# Tuning a nanobody against a staphylococcal DUF1798 protein

The starting design is a 126-residue nanobody that sits against a helix and the adjoining loop of a DUF1798 domain-containing protein from Staphylococcus. Every structure and outcome here is computed from models of the interface, not measured.

Target sequence: MDTMLINDLINELHTIEDRYNIVKNSETNYDFYEVVYPYSQAIDTKLENLIKLKPQIIQLSYMNANKFDLLIKSYKELSVDCHFYRTSKKLFNEKLKAVNYDLNYIYQTIEG

Starting nanobody: QVQLVESGGGLVQAGGSLRLSCAVSGRTLSIGSFGWFRQAPGKEREFVAGILRSPGLTYVADSAKGRFTISRDNAKNSVYLQMDSLKPEDTALYYCAASRNLLLKLLPKPENYDYWGQGTQVTVSS

Here is the predicted structure of the unmutated complex.
């Protein structure tokens, strides 16, 4: 199973968090068509590759189909919501922590 | 609150190259974009190049396209302007500026920048 993809997605959470911090500190939004849409499309492509690994990932002890589907949905939501000032800090940070936890679990369990 | 300090200017022969640096310090969390502007004596201040903090999308003025490149180093909190194929017409005081805005279309507009450096002189001899 390709751990490079999972590590890439973990590292990309730093970009997502950085953009959210910029938005909240600058009190401004990104432009949807110049920035948000191209970024969300790039993330969707990475997530489609992760979805190809679903049959293997859901066999891990603390994973299942529902948890995996929520991980994908949450990652997609983060990739858009980080660009807007109206996004709740509490809800964003809770989702970010949950996604980060799940991806690190998958990564570390595959690594051995 | 935010400080910008330019360096790397100097005297150079036409056709030569210079790399300008802009050290960014202070409370930088609110900064979303950076720009380079220039002003020659008796002329209006002119946009040269701009960059978003994240992503690193850039916009370069027509007079500088193909010759100048703007870039950032996140680890060093620095913005750079690589200037190649310099012409006597590039002689000016070059300013670094910072803005909270995240819109590419606002990069050329000097009124959109909240913080400015003191400038570094570039002189291109023929």
């Amino acid at each position: 199973m390709d751990t490079m993809l999972i590590n890439d997605l973990i590292n990309e959470l730093h970009t997502i968090e950085d953009r959210y911090n910029i938005v909240k500190n600058s009190e401004t939004n990104y432009d949807f068509y110049e920035v948000v849409y191209p970024y969300s499309q790039a993330i969707d492509t990475k997530l489609e590759n992760l979805i190809k690994l679903k049959p293997q990932i859901i066999q891990l002890s603390y994973m299942n189909a529902n948890k995996f589907d929520l991980l994908i949905k949450s990652y997609k939501e983060l990739s858009v919501d980080c660009h807007f000032y109206r996004t709740s800090k509490k809800l964003f940070n809770e989702k970010l922590k949950a996604v980060n936890y799940d991806l690190n679990y998958i990564y570390q369990t595959i690594e051995g | 609150q935010v400080q910008l300090v330019e360096s790397g200017g100097g005297l150079v022969q036409a056709g030569g190259s210079l790399r300008l640096s802009c050290a960014v310090s202070g409370r930088t969390l609110s900064i979303g974009s950076f720009g380079w502007f220039r002003q020659a004596p008796g002329k209006e201040r002119e946009f040269v190049a701009g960059i978003l903090r994240s992503p690193g999308l850039t916009y370069v003025a027509d007079s500088a396209k193909g010759r100048f490149t703007i870039s950032r180093d996140n680890a060093k909190n620095s913005v750079y302007l690589q200037m190649d194929s310099l012409k006597p017409e590039d002689t000016a005081l070059y300013y670094c500026a910072a803005s909270r805005n995240l819109l590419l279309k606002l990069l050329p507009k000097p009124e959109n920048y909240d913080y400015w450096g003191q400038g570094t002189q570039v002189t291109v001899s023929s």

Numbering runs sequentially along each chain, without an antibody scheme. From CDR1, Leu29 and Ser30 rest against target Asn25. In CDR2, Arg53 lies against target Ile22, Ser54 hydrogen-bonds to target Arg19 and makes a backbone hydrogen bond to target Tyr30, and Pro55 meets target Arg19 and Val35.

CDR3 follows the target's loop. Arg100 contacts target Ser26 and Thr28, Leu102 lies among target Ile22, Thr28, Asn29 and Tyr30, and Leu103 and Leu104 meet target Asp31 and Glu34, respectively.

## 1. p.Leu103Lys and p.Lys105His

With p.Leu103Lys and p.Lys105His together in CDR3, the modelled interaction gets stronger. Lys103 keeps the leucine's contact with target Asp31 and adds a hydrogen bond to the backbone of target Asn29. Where Lys105 had no steady partner, His105 lies against target Glu34 and hydrogen-bonds to it through both side chain and backbone.

Nearby, binder Leu104 gains a backbone hydrogen bond to Glu34 and Leu102 reaches target Val23, although Ser30 loosens from target Asn25 and Ser54 loses its bond to target Arg19. Well-placed donors plausibly suit this acidic loop, but neither substitution can be credited alone. Both carry forward in the incumbent, the best design so far.

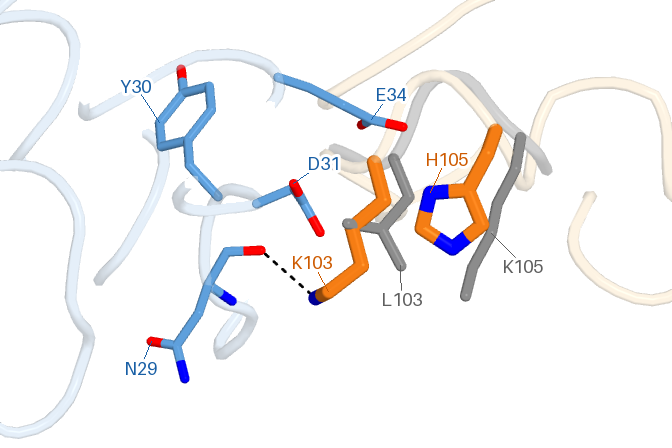
The p.Leu103Lys and p.Lys105His substitutions, with old side chains in gray, new ones in orange, and target Asn29, Tyr30, Asp31 and Glu34 in blue. The close-ups each come from a single predicted structure, whose polar contacts are dashed; a bond that most other predictions lack is treated as absent in the text.

## 2. p.Lys103Asn

The p.Lys103Asn variant underperforms the incumbent in silico by a wide margin. Asparagine only grazes target Asp31 and drops the bond to target Asn29, while binder Leu104 and His105 lose their backbone hydrogen bonds to target Glu34. Lysine's reach and positive charge probably help seat this whole stretch of CDR3, and it stays.

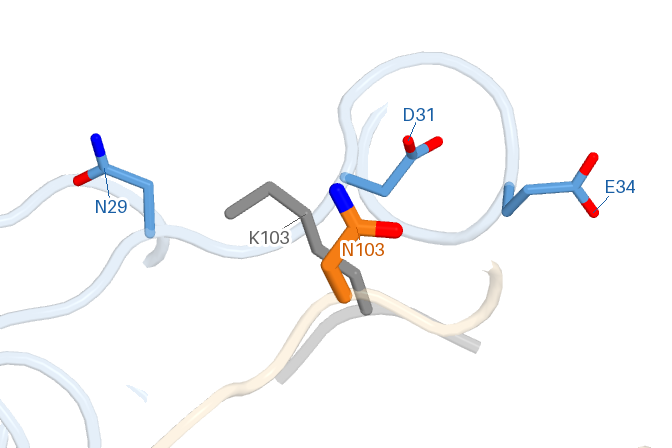
The p.Lys103Asn substitution beside target Asn29, Asp31 and Glu34.

## 3. p.Ser54Pro

In CDR2, p.Ser54Pro makes the modelled interaction much weaker. Proline keeps the backbone hydrogen bond to target Tyr30 and adds contact with target Ile22, so the contacts do not explain the loss. A rigid ring directly before binder Pro55 may strain the loop. The incumbent stands.

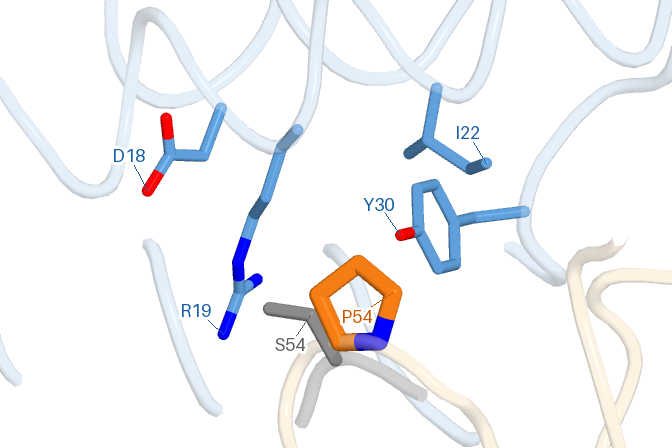
The p.Ser54Pro substitution with target Asp18, Arg19, Ile22 and Tyr30.

## 4. p.Arg53Asp and p.Leu102Arg

Combining p.Arg53Asp in CDR2 with p.Leu102Arg in CDR3 gives a variant that underperforms heavily in silico and is dropped. In the incumbent, both residues touch target Ile22, and Leu102 also lies against target Val23 and the loop from Thr28 to Tyr30. The variant cannot be placed reliably, so its contacts are unknown. Burying a charge at 102 could be costly, as could reversing the one at 53.

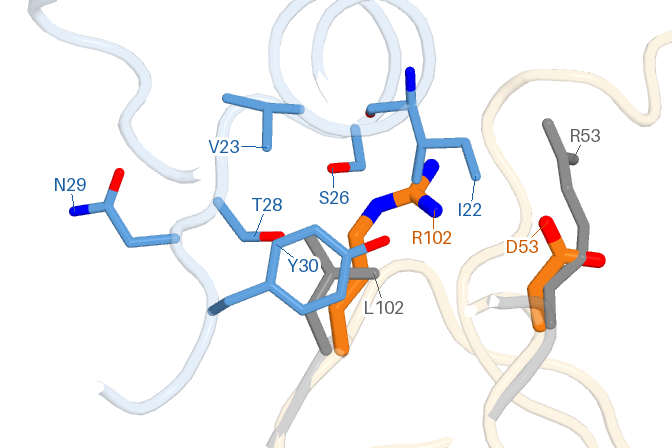
The p.Arg53Asp and p.Leu102Arg substitutions laid onto the incumbent's pose, near target Ile22, Val23 and Tyr30.

## 5. p.Ser30Arg and p.Leu102Val

The modelled interaction gets weaker with p.Ser30Arg and p.Leu102Val, and neither is kept. In CDR1, Arg30 settles against target Asn25, which serine only brushed. Val102, however, retains just target Tyr30 from the leucine's broad patch, and binder Lys103 comes away from target Asp31.

A new salt bridge from binder Arg53 to target Asp18 and a restored bond from Ser54 to target Arg19 do not compensate. The shorter side chain at 102 is the likelier cause, though the pairing leaves that open.

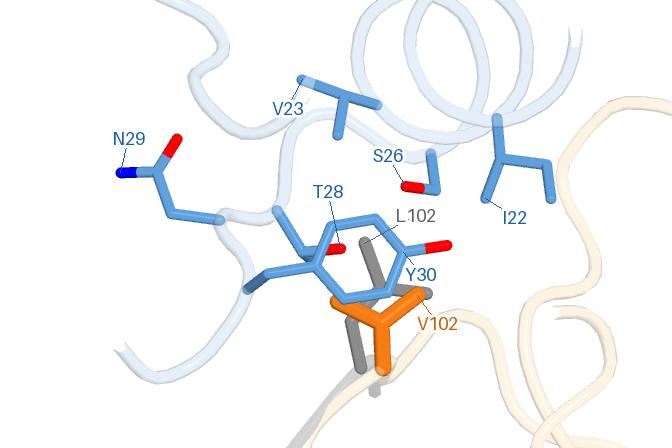
The p.Leu102Val substitution among target Ile22, Val23, Thr28, Asn29 and Tyr30.

## 6. p.Leu102Asp

On its own, p.Leu102Asp leaves the modelled interaction far weaker. Leucine bridged the target's helix and loop, whereas with aspartate the nanobody has no dependable placement. This isolates position 102, and suggests that the surface around target Ile22, Val23 and Tyr30 cannot repay the cost of stripping water from a carboxylate. Leucine remains.

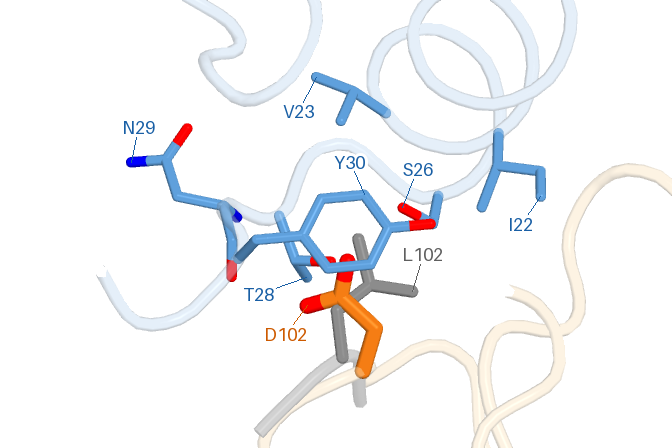
The p.Leu102Asp substitution laid onto the incumbent's pose, with target Ile22, Val23, Thr28 and Tyr30.

## 7. p.Ser30Asn and p.Leu52Val

The pair p.Ser30Asn and p.Leu52Val underperforms sharply in silico and is set aside. Binder Asn30 skims target Asn25 and Ser26, just as serine did. In CDR2, Val52 trades a glancing contact with target Val35 for packing against target Tyr30. These modest changes do not account for so large a loss, though a beta-branched valine might alter the loop's shape.

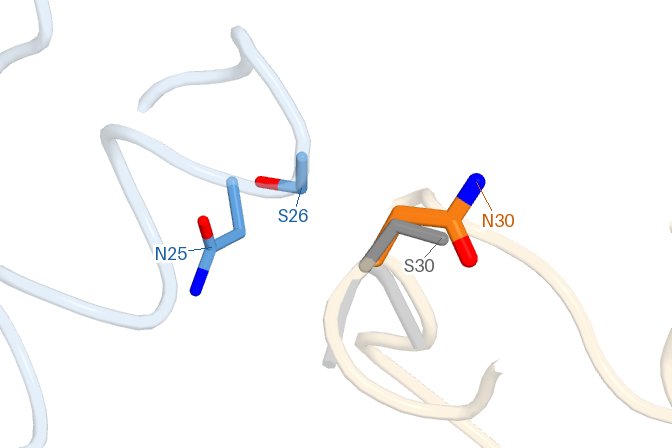
The p.Ser30Asn substitution next to target Asn25 and Ser26.

## 8. p.Ser54Leu

The p.Ser54Leu variant outperforms the incumbent in silico and replaces it. Serine offered only the backbone hydrogen bond to target Tyr30. Leucine preserves that bond and spreads across Asp18, Arg19 and Ile22 on the target helix.

The gain probably comes from covering the isoleucine and the aliphatic parts of its charged neighbours. Proline also reached Ile22, so that contact alone seems insufficient, and leucine's longer reach and freer backbone may make the difference.

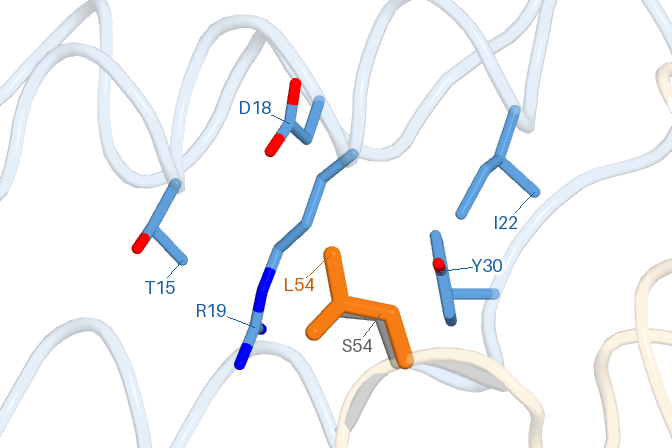
The p.Ser54Leu substitution with target Thr15, Asp18, Arg19, Ile22 and Tyr30.

## 9. p.Leu102Pro

With p.Leu102Pro, the modelled interaction gets much weaker. Proline still meets target Ile22, Thr28 and Tyr30 but misses Val23 and Asn29. The other loops suffer too, as binder Leu29, Leu54 and Pro55 lose contact with target Asn25, Ile22 and Arg19, respectively. Leu102, which is retained, appears to help position the whole nanobody.

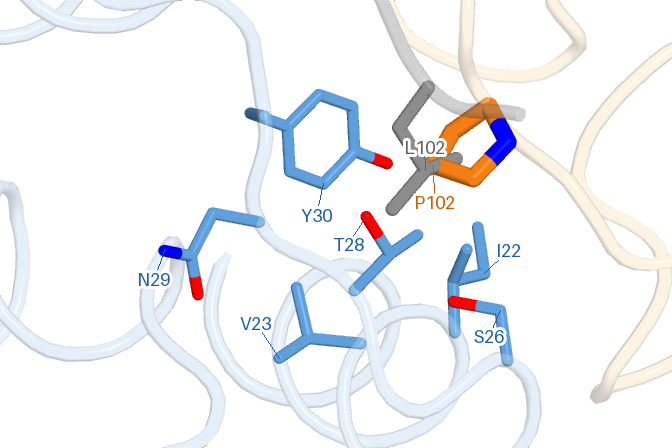
The p.Leu102Pro substitution among target Ile22, Val23, Thr28, Asn29 and Tyr30.

## 10. p.Leu29Ala

In CDR1, p.Leu29Ala makes the modelled interaction stronger, and it joins the incumbent. Alanine rests against target Asn25 as leucine did, so the contacts offer no explanation. Perhaps a methyl group is enough beside this polar residue, and extra hydrophobic bulk is awkward to accommodate.

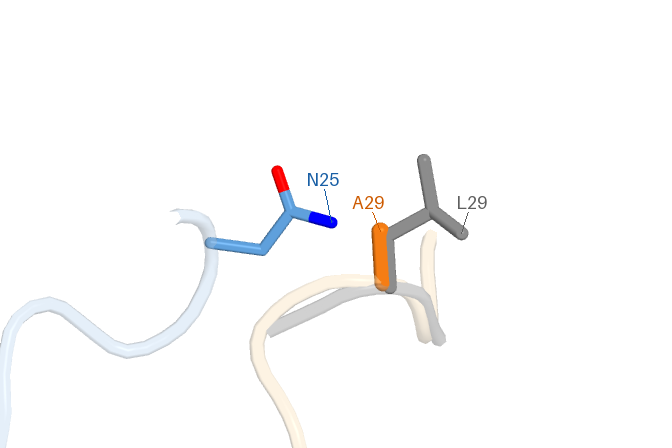
The p.Leu29Ala substitution beside target Asn25.

## 11. p.Arg100Lys

The p.Arg100Lys variant performs about level with the incumbent in silico. Arginine in this CDR3 position lies against target Ser26, while lysine only skirts Ser26 and Thr28. With the positive charge preserved, the closer contact seems to count for little. Arg100 stays.

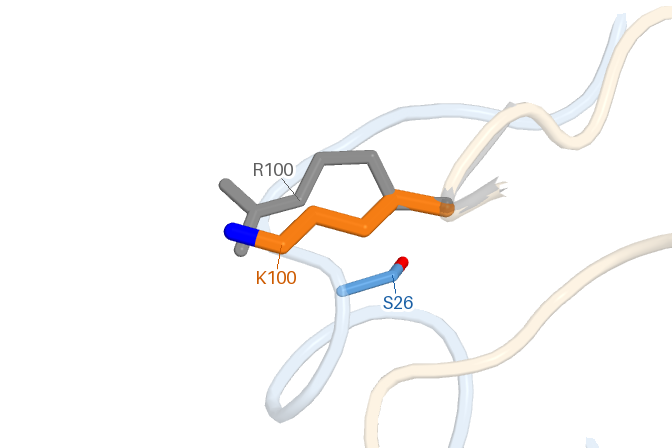
The p.Arg100Lys substitution beside target Ser26.

## 12. p.Ala29Val and p.Arg100Lys

Together, p.Ala29Val and p.Arg100Lys greatly weaken the modelled interaction, and the incumbent holds. The original residues touch target Asn25 and Ser26, respectively, but the variant's placement is too uncertain to assign contacts. Since Lys100 alone was roughly neutral, suspicion falls on the beta-branched valine, either by itself or in combination with the lysine.

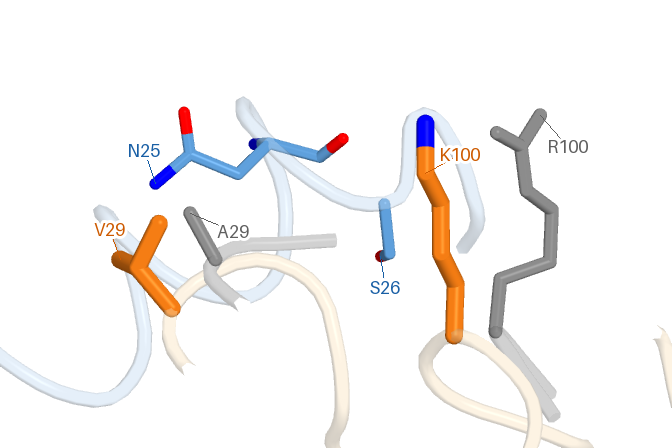
The p.Ala29Val and p.Arg100Lys substitutions laid onto the incumbent's pose, by target Asn25 and Ser26.

## 13. p.Ser30Tyr and p.Leu102Ser

A variant carrying p.Ser30Tyr and p.Leu102Ser underperforms severely in silico and is discarded. Binder Ser30 had only marginal contact with target Asn25 and Ser26, whereas Leu102 was extensively engaged, and no trustworthy arrangement emerges once they are replaced. A small polar residue at 102 would fit the earlier losses there, although the bulky tyrosine may contribute.

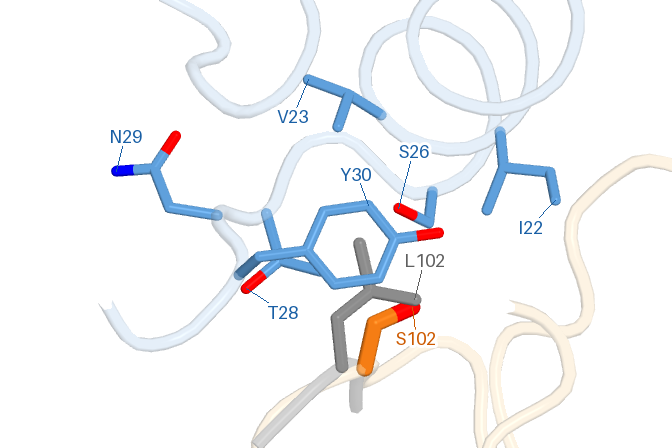
The p.Leu102Ser substitution laid onto the incumbent's pose, with target Ile22, Val23, Thr28 and Tyr30.

## 14. p.Leu52Phe

The modelled interaction becomes far weaker with p.Leu52Phe. The ring presses against target Val35, which leucine hardly reached, and binder Leu102 gains a backbone-to-backbone hydrogen bond with target Asp31. However, Lys103 loses its bond to target Asn29, and target Glu34 loses the backbone bond from Leu104 and the side-chain bond from His105. Added bulk in CDR2 seems to shift CDR3 off its polar partners, and Leu52 is kept.

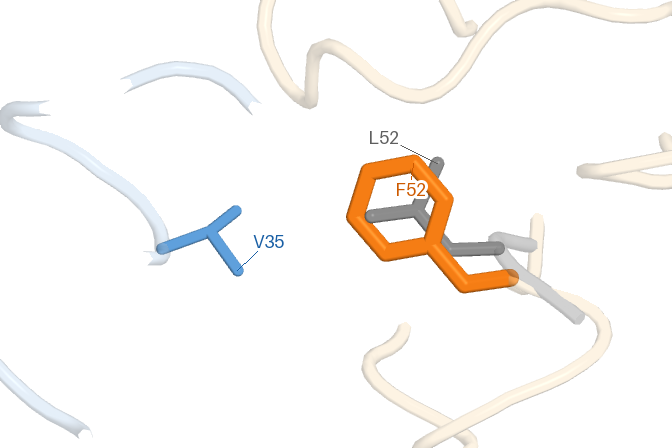
The p.Leu52Phe substitution beside target Val35.

## 15. p.Ser30Gln

After p.Ser30Gln, the modelled interaction is essentially unchanged. Glutamine, like serine, makes only fleeting contact with target Asn25 and Ser26, consistent with a position on the rim of the interface. The incumbent keeps serine.

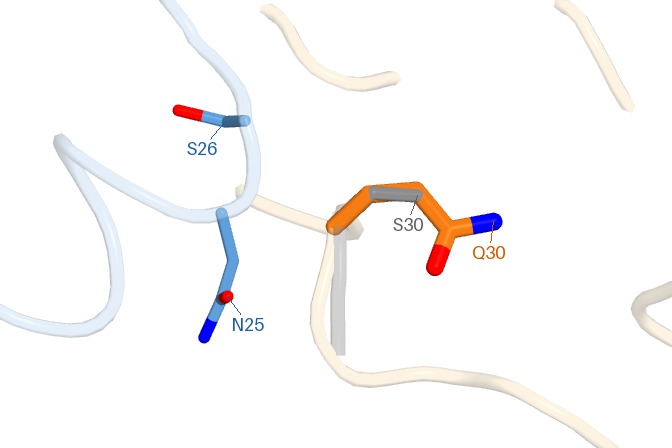
The p.Ser30Gln substitution next to target Asn25 and Ser26.

## 16. p.Leu57Trp

The CDR2 variant p.Leu57Trp underperforms in silico and is not adopted. Leucine lightly brushed target Glu34 and Val35, while tryptophan lies against Val35 and Pro38. In exchange, binder Pro55 loses target Arg19 and Val35, and Leu104 loses its packing against Glu34. The indole apparently displaces more useful contacts than it makes.

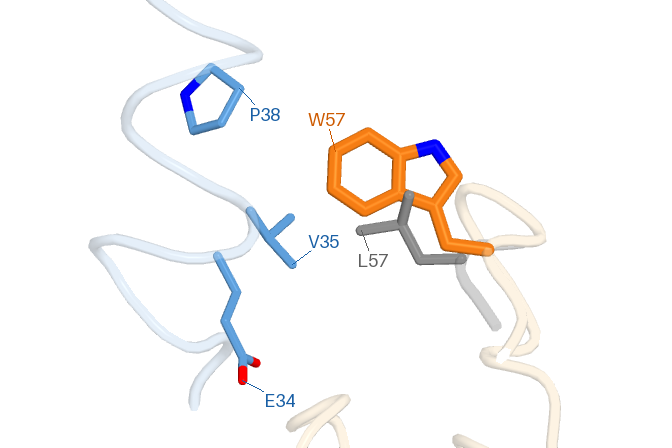
The p.Leu57Trp substitution with target Glu34, Val35 and Pro38.

## The final design and what the target favors

The best design overall is variant 10, which carries p.Leu29Ala, p.Ser54Leu, p.Leu103Lys and p.Lys105His. It far outperforms the starting nanobody in silico, and its interface is predicted with confidence.

Final nanobody: QVQLVESGGGLVQAGGSLRLSCAVSGRTASIGSFGWFRQAPGKEREFVAGILRLPGLTYVADSAKGRFTISRDNAKNSVYLQMDSLKPEDTALYYCAASRNLKLHLLPKPENYDYWGQGTQVTVSS

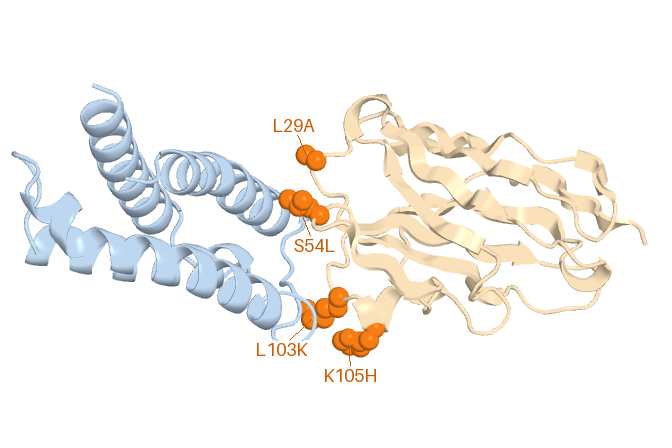
The whole final complex, with the target in pale blue, the binder in pale orange and the side chains that differ from the start as orange spheres.

The predictions favor hydrophobic packing on the target's helix and hydrogen bonding along its acidic loop. Leucine is preferred at binder position 102, where it spans target Ile22, Val23 and Thr28 to Tyr30, and at 54, where it covers target Asp18, Arg19 and Ile22. Along the loop, they favor a long, positive donor at 103 for target Asn29 and Asp31, with Leu104 and His105 holding target Glu34, although histidine was never tested alone. At the rim, alanine is preferred at binder position 29, while glutamine at 30 or lysine at 100 makes little difference by itself.

The models disfavor charged, polar or shorter residues at 102, proline at 54 or 102, and asparagine at 103. They also argue against large aromatics at 52 and 57, where closer packing against target Val35 comes at the expense of contacts already in place.